Interviewer: The target is a ricin B lectin domain-containing protein from Streptomyces.

Target sequence: MVNLSTGRCLDIRDGDLEQGNDVVTAPCSGSATQRWRFDTYLGVLRSAADDDFCLDSRGATDRGVGIWTCDSVHSDNGDNLRFSVGPDGTIRPDIAIETAVTPDGRHGVALRPLDGERDQRWRAGTR

Starting minibinder: MELLNIKVFKKDGEIRNYSIDLDDVGQFKEVIRALLKDDAIRQVELTLSSDEAWERYDELYDAL

The two are predicted to dock like this:
């Protein structure tokens, strides 16, 4: 997933596939931790590095974005793992559909209100 | 002529397919604007054949 404004990729911090780890932006490297597959049936974004891990909104707009085990989509907090991807390339969490996954600082990622800017738009692949 | 193939996955499991000509600017605007307003979409999957087609898509999108 490549950001259309920064050219950086959506990645897992330090490549550490563990529950609760942060999602970050990093220079695009072709790493499996920078590849994501959208599971349209469940509405989850699975890591190509380990498809048991999914993108996690953490249930609020002020906690950043991380990873969690995809099986939790079936739990009471399953909506934390659900996202929608629009024709504009925004990745919007079910818990706050008026926000999108957005670069925050040099390496961070946040859920910010939709503003129509390119930094909220992502495209599959790498440079 | 470059065709944009659009596959729409709805939250209720419905799938819709469109094929639109990137040279038909009016159709492009009508379809993309409708998709942007649809709160029941899970995913929109776009398929284009080349980097040049993606540049054309971005030009049209930026002109919405």

Designer: Every structure and outcome here is a computational prediction, not a measurement.

Interviewer: The first trial changes the binder's Phe9 to His and Lys11 to Arg. What happens?

Designer: The pair brings a predicted gain and becomes the template, the design on which further substitutions are made. On the first strand, His9 rests against target Thr40, as Phe did. In the following loop, Lys11 only grazed target Ser84, whereas Arg hydrogen-bonds to it. That bond may outweigh the loss of binder Asp62's salt bridge to target Arg121, though neither substitution is tested alone.

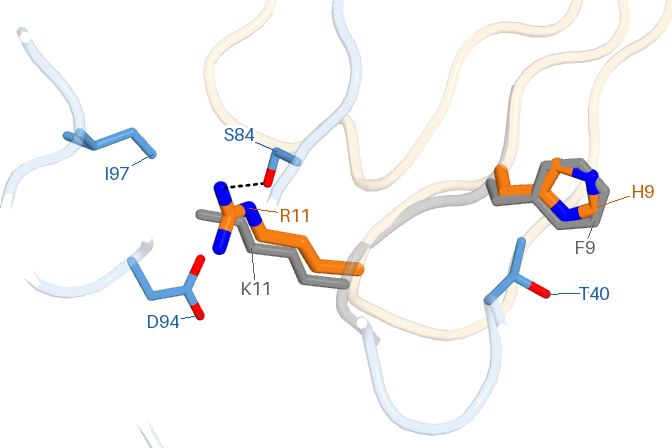
Lys11 to Arg and Phe9 to His near target Thr40 and Ser84, with old side chains gray, new ones orange and target residues blue. Throughout, dashed lines are the polar contacts of just the one model drawn; the text goes by what most predictions agree on, which may be fewer bonds.

Interviewer: What about Leu36 to Lys, Leu46 to Tyr and Asp62 to Lys?

Designer: That is computed to be unfavorable, so the template stays. Leu36, on the first helix, lies against target Pro87 and Asp88, while Lys keeps only the proline. On the second helix, Lys62 gives up Asp's faint contact with target Arg118 and Arg121, perhaps through charge repulsion. Tyr46, on the third strand, gains packing and a hydrogen bond to the backbone of target Pro87, apparently too little to compensate.

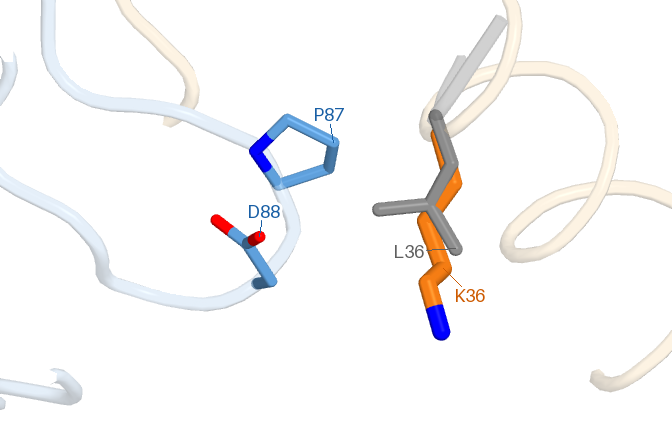
Leu36 to Lys beside target Pro87 and Asp88.

Interviewer: How do Trp54 to His and Glu55 to Asn fare?

Designer: They give a large predicted loss. Both sit on the second helix, where Trp54 lies against target Arg123 and Arg127; the smaller His reaches only Arg123. A broad aromatic ring suits arginine's flat, charged end, and position 55 has no stable contact either way, so losing the tryptophan is the likelier cause.

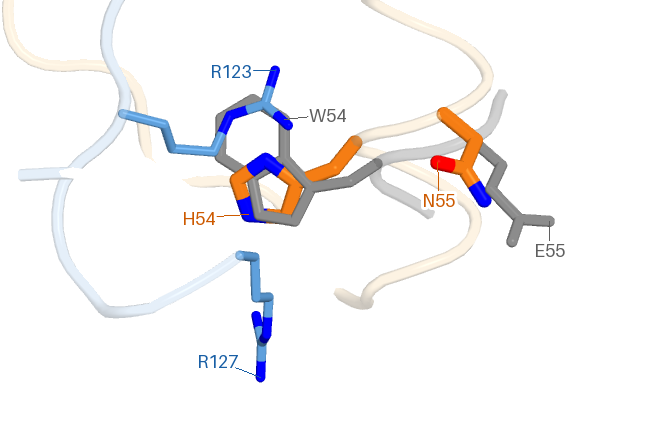
Trp54 to His and Glu55 to Asn with target Arg123 and Arg127.

Interviewer: And His9 to Tyr with Leu35 to Val?

Designer: This trial is computed to be strongly unfavorable. Tyr9 still meets target Thr40, and Val35, on the first helix, still meets target Pro87, although neighboring Leu36 slips off target Asp88. The contacts hardly explain so large an effect. Valine's lower helix propensity could contribute.

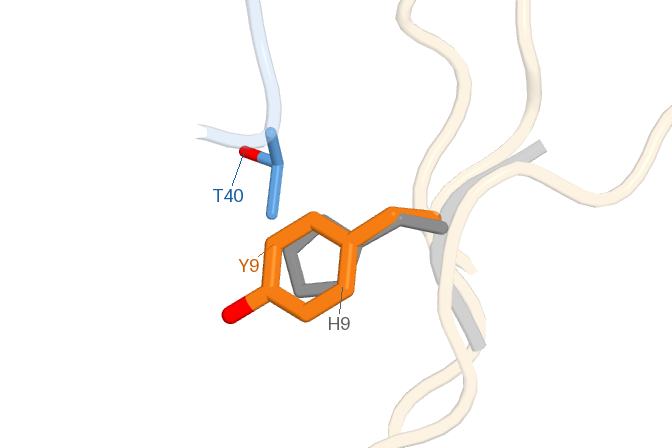
His9 to Tyr beside target Thr40.

Interviewer: What comes of Arg11 to Lys together with Leu36 to Lys?

Designer: A predicted loss. Lys11 gives up the hydrogen bond to target Ser84, and Lys36 merely brushes target Pro87, where leucine covered both that residue and Asp88. The second helix gains polar contacts, including salt bridges to target Arg121, but these seem not to repay the cost.

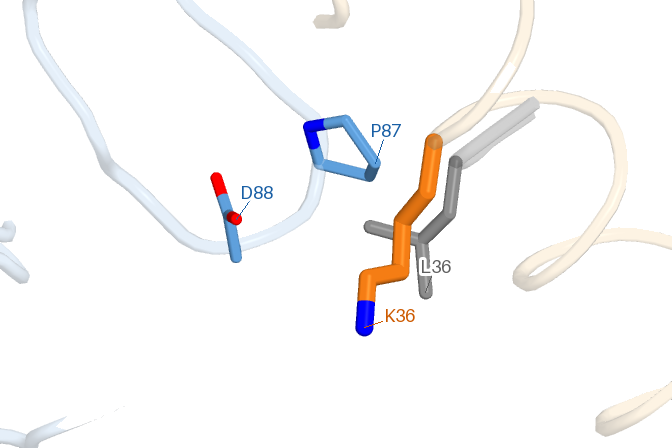
Leu36 to Lys near target Pro87 and Asp88.

Interviewer: Suppose Leu36 to Lys comes with Gln43 to Gly and Tyr61 to Trp.

Designer: Then the predicted loss is large. Lys36 has no lasting hold on the target. On the third strand, Gly43 loses glutamine's packing against target Phe38 and Thr40, and may loosen the strand. Trp61, on the second helix, keeps tyrosine's contacts with target Asp88 and Arg121 and adds Pro87, which makes the other substitutions the more obvious suspects.

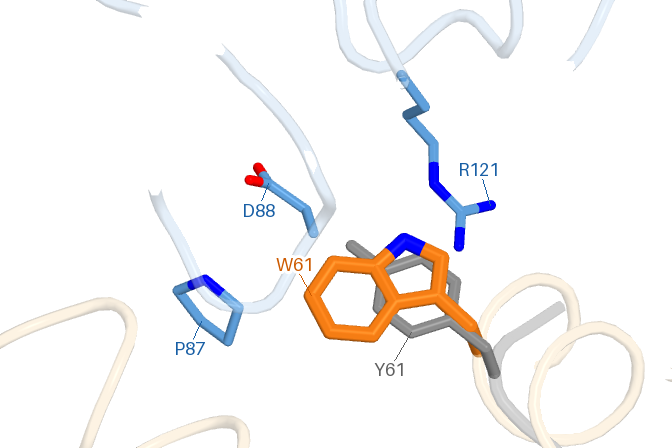
Tyr61 to Trp among target Pro87, Asp88 and Arg121.

Interviewer: What do Tyr57 to Gln and Asp58 to Gln do?

Designer: They are computed to be strongly unfavorable, and the binder can no longer be placed reliably. In the template's second helix, Asp58 forms a salt bridge with target Arg123, while Tyr57 skims target Pro87, Arg121 and Arg123. Removing a negative charge and an aromatic ring beside these arginines plausibly undermines the helix's fit.

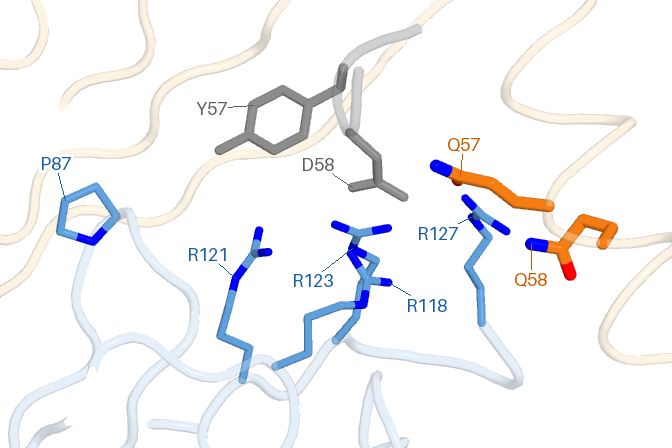
Asp58 to Gln and Tyr57 to Gln, laid onto the template's pose, near target Pro87, Arg121 and Arg123.

Interviewer: How about His9 to Leu and Tyr61 to Glu?

Designer: A large predicted loss, with a binding position too uncertain to read new contacts from. His9 lay against target Thr40, and Tyr61 against target Asp88 and Arg121. Glutamate might pair with that arginine, but it lacks the ring and could be repelled by the aspartate. Leu9's share is unknown.

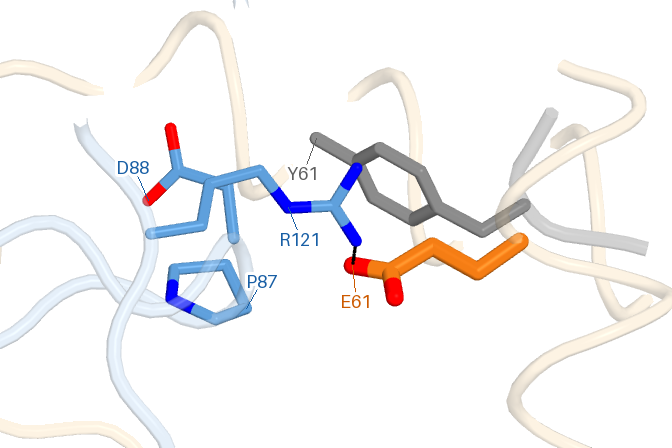
Tyr61 to Glu with target Pro87, Asp88 and Arg121.

Interviewer: And Arg42 to Glu with Gln43 to Gly?

Designer: That pair is computed to be highly unfavorable and leaves no trustworthy pose. In the template, Arg42 on the third strand lies against target Phe38 and Gly43, hydrogen-bonds to target Ser84 and the Phe83 backbone, and forms a salt bridge with target Asp94. Its own backbone pairs with that of target Val85. Glutamate would put like charges together, while glycine may destabilize the paired strand.

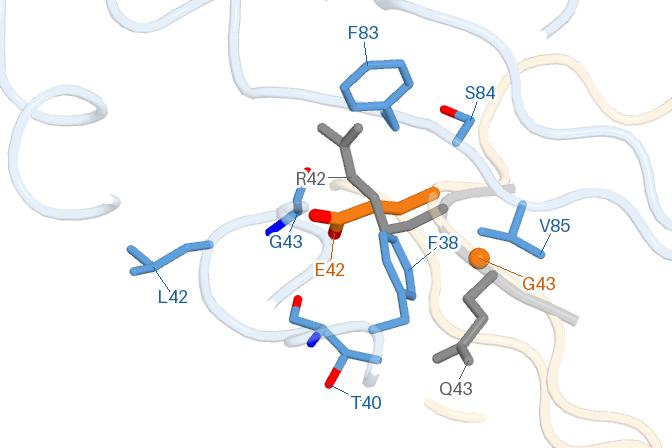
Arg42 to Glu and Gln43 to Gly near target Phe38, Thr40, Phe83 and Val85.

Interviewer: At the same positions, what about Arg42 to Ala and Gln43 to Tyr?

Designer: The result is computed to be about neutral, and the template is kept. Ala42 loses all of arginine's side-chain contacts but retains the backbone bond to target Val85. Tyr43 keeps target Phe38 and exchanges Thr40 for Val85. Either tyrosine compensates, or the arginine side chain matters less than its contacts suggest.

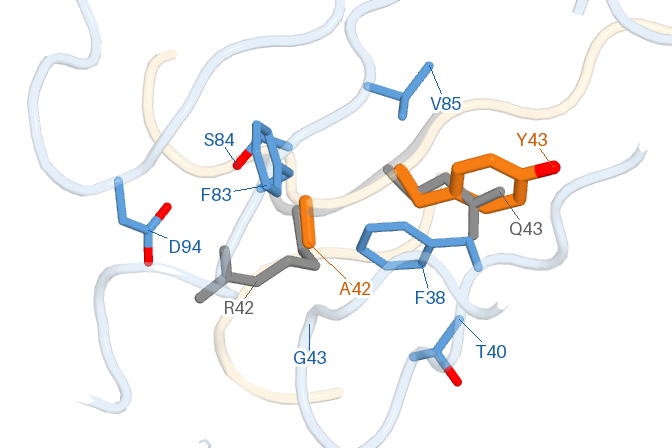
Arg42 to Ala and Gln43 to Tyr with target Phe38, Thr40, Val85 and Asp94.

Interviewer: What follows from Val44 to Leu and Glu55 to Asp?

Designer: A large predicted loss, with no dependable placement of the binder. Val44, on the third strand, bonds backbone to backbone with target Val85 and fits against target Gly86 and Pro87. Leucine reaches farther and favors strands less, so it may disturb that fit. Glu55 had no steady partner on the target to lose.

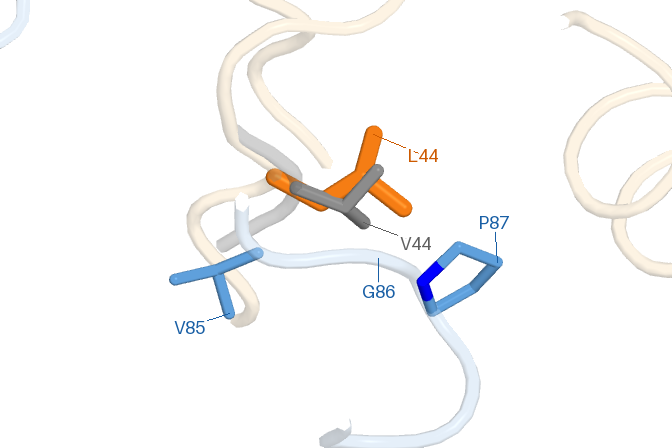
Val44 to Leu beside target Val85, Gly86 and Pro87.

Interviewer: And Val44 to Ile with Tyr61 to Trp?

Designer: This is computed to be unfavorable. Ile44 preserves valine's contacts, perhaps because it shares the strand-friendly branching near the backbone. Trp61 again adds target Pro87 to its contacts. Nothing lost explains the result, though extra bulk at either position might.

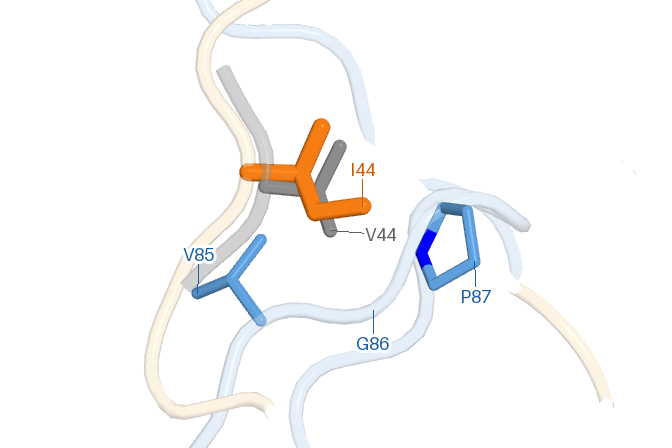
Val44 to Ile beside target Val85, Gly86 and Pro87.

Interviewer: How does a trial of Glu30 to Ala, Gln43 to Ala and Glu55 to Asp turn out?

Designer: It yields a predicted gain and becomes the template. Ala43 keeps target Phe38 while letting go of Thr40, so that contact appears dispensable here. Unlike glycine, alanine offers a methyl group and restrains the backbone. Helix positions 30 and 55 have no persistent target contact before or after, and the source of the gain is unclear. Asp55's presence does suggest that Leu44 drove the loss when those two came together.

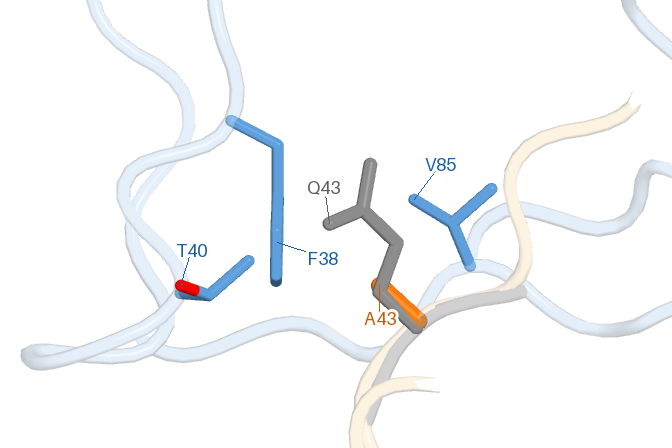
Gln43 to Ala near target Phe38, Thr40 and Val85.

Interviewer: What about Ala34 to Glu and Arg42 to Glu?

Designer: They are computed to be strongly unfavorable. Position 34, on the first helix, stays out of the interface. Glu42 retains target Phe38 and the Val85 backbone bond but loses Gly43, Phe83, Ser84 and Asp94. Since alanine shed those contacts too and was tolerated alongside Tyr43, I suspect repulsion from target Asp94, though Glu34 may contribute.

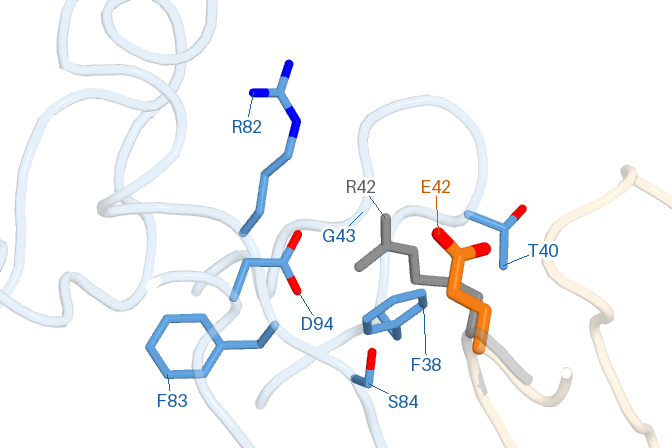
Arg42 to Glu with target Phe38, Phe83, Ser84 and Asp94.

Interviewer: And Leu3 to Ile with Ala40 to Gly?

Designer: That is computed to be favorable, and both enter the template. Neither position engages the target, and binder Asp62 loses a salt bridge to target Arg118, so the contacts offer no explanation. Isoleucine may suit the first strand, and glycine may ease the loop leading into the third.

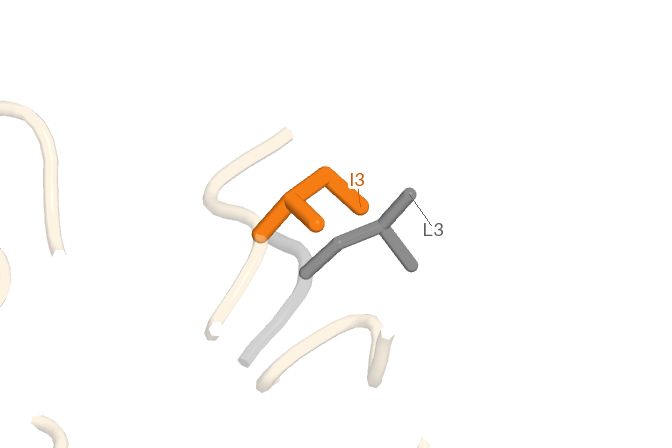
Leu3 to Ile, with no target residue close enough to be drawn.

Interviewer: What happens with Arg11 to Tyr, Ile41 to Ala and Asp58 to Ala?

Designer: The predicted loss is large. Tyr11 still hydrogen-bonds to target Ser84, although binder Arg42 no longer does. Shortening Ile41, in the loop, removes its contact with target Pro87, and Ala58 cannot form aspartate's salt bridges to target Arg118 and Arg123. Those two removals are plausible causes, and His9's new contacts with target Phe38 and Thr40 do not rescue the design.

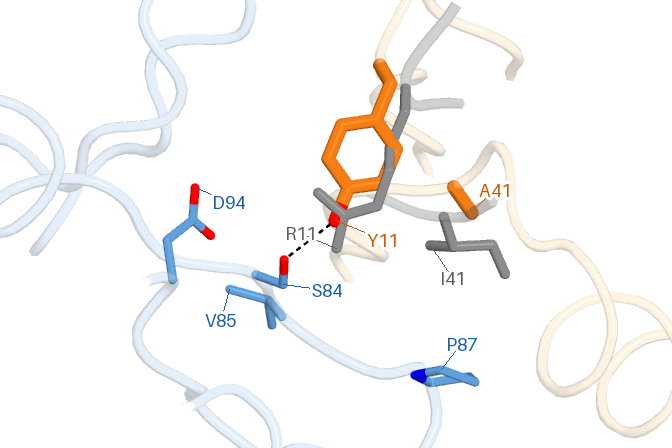
Arg11 to Tyr and Ile41 to Ala near target Ser84 and Pro87.

Interviewer: Which design is best overall?

Designer: The template carrying Leu3 to Ile, Phe9 to His, Lys11 to Arg, Glu30 to Ala, Ala40 to Gly, Gln43 to Ala and Glu55 to Asp. It shows a large predicted gain over the start, with a confidently modelled interface.

Final sequence: MEILNIKVHKRDGEIRNYSIDLDDVGQFKAVIRALLKDDGIRAVELTLSSDEAWDRYDELYDAL

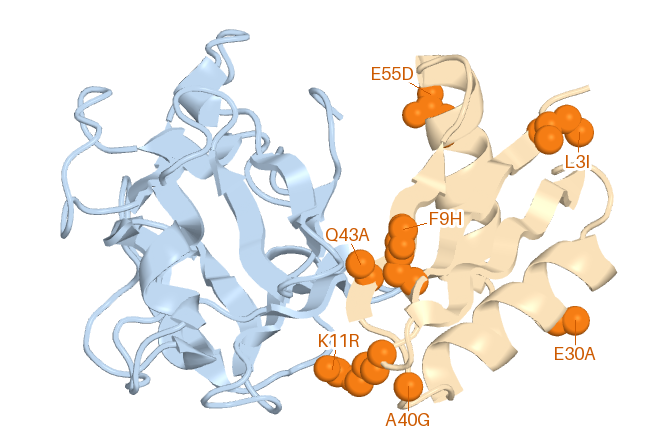
The whole final complex, with the target pale blue, the binder pale orange and side chains that differ from the start as orange spheres.

Interviewer: So what does this target want from a binder?

Designer: The predictions favor a strand that pairs with target Val85 through the backbone of binder positions 42 and 44, with compact valine at 44 and a side chain at 43, even just alanine, against target Phe38. Arginine suits 42, near target Asp94, though alanine is tolerated with Tyr43. Nearby, they favor His9 with Arg11, facing target Thr40 and Ser84.

They also favor hydrophobic Leu35, Leu36 and Ile41 around target Pro87, and aromatic Trp54 and Tyr61 with acidic Asp58 against the target's arginines.

Because substitutions came in groups, the cautions are inferences: avoid glutamate at binder positions 42 and 61, glycine at 43, lysine at 36, more bulk at 44, a smaller ring at 54, and removing the charge at 58.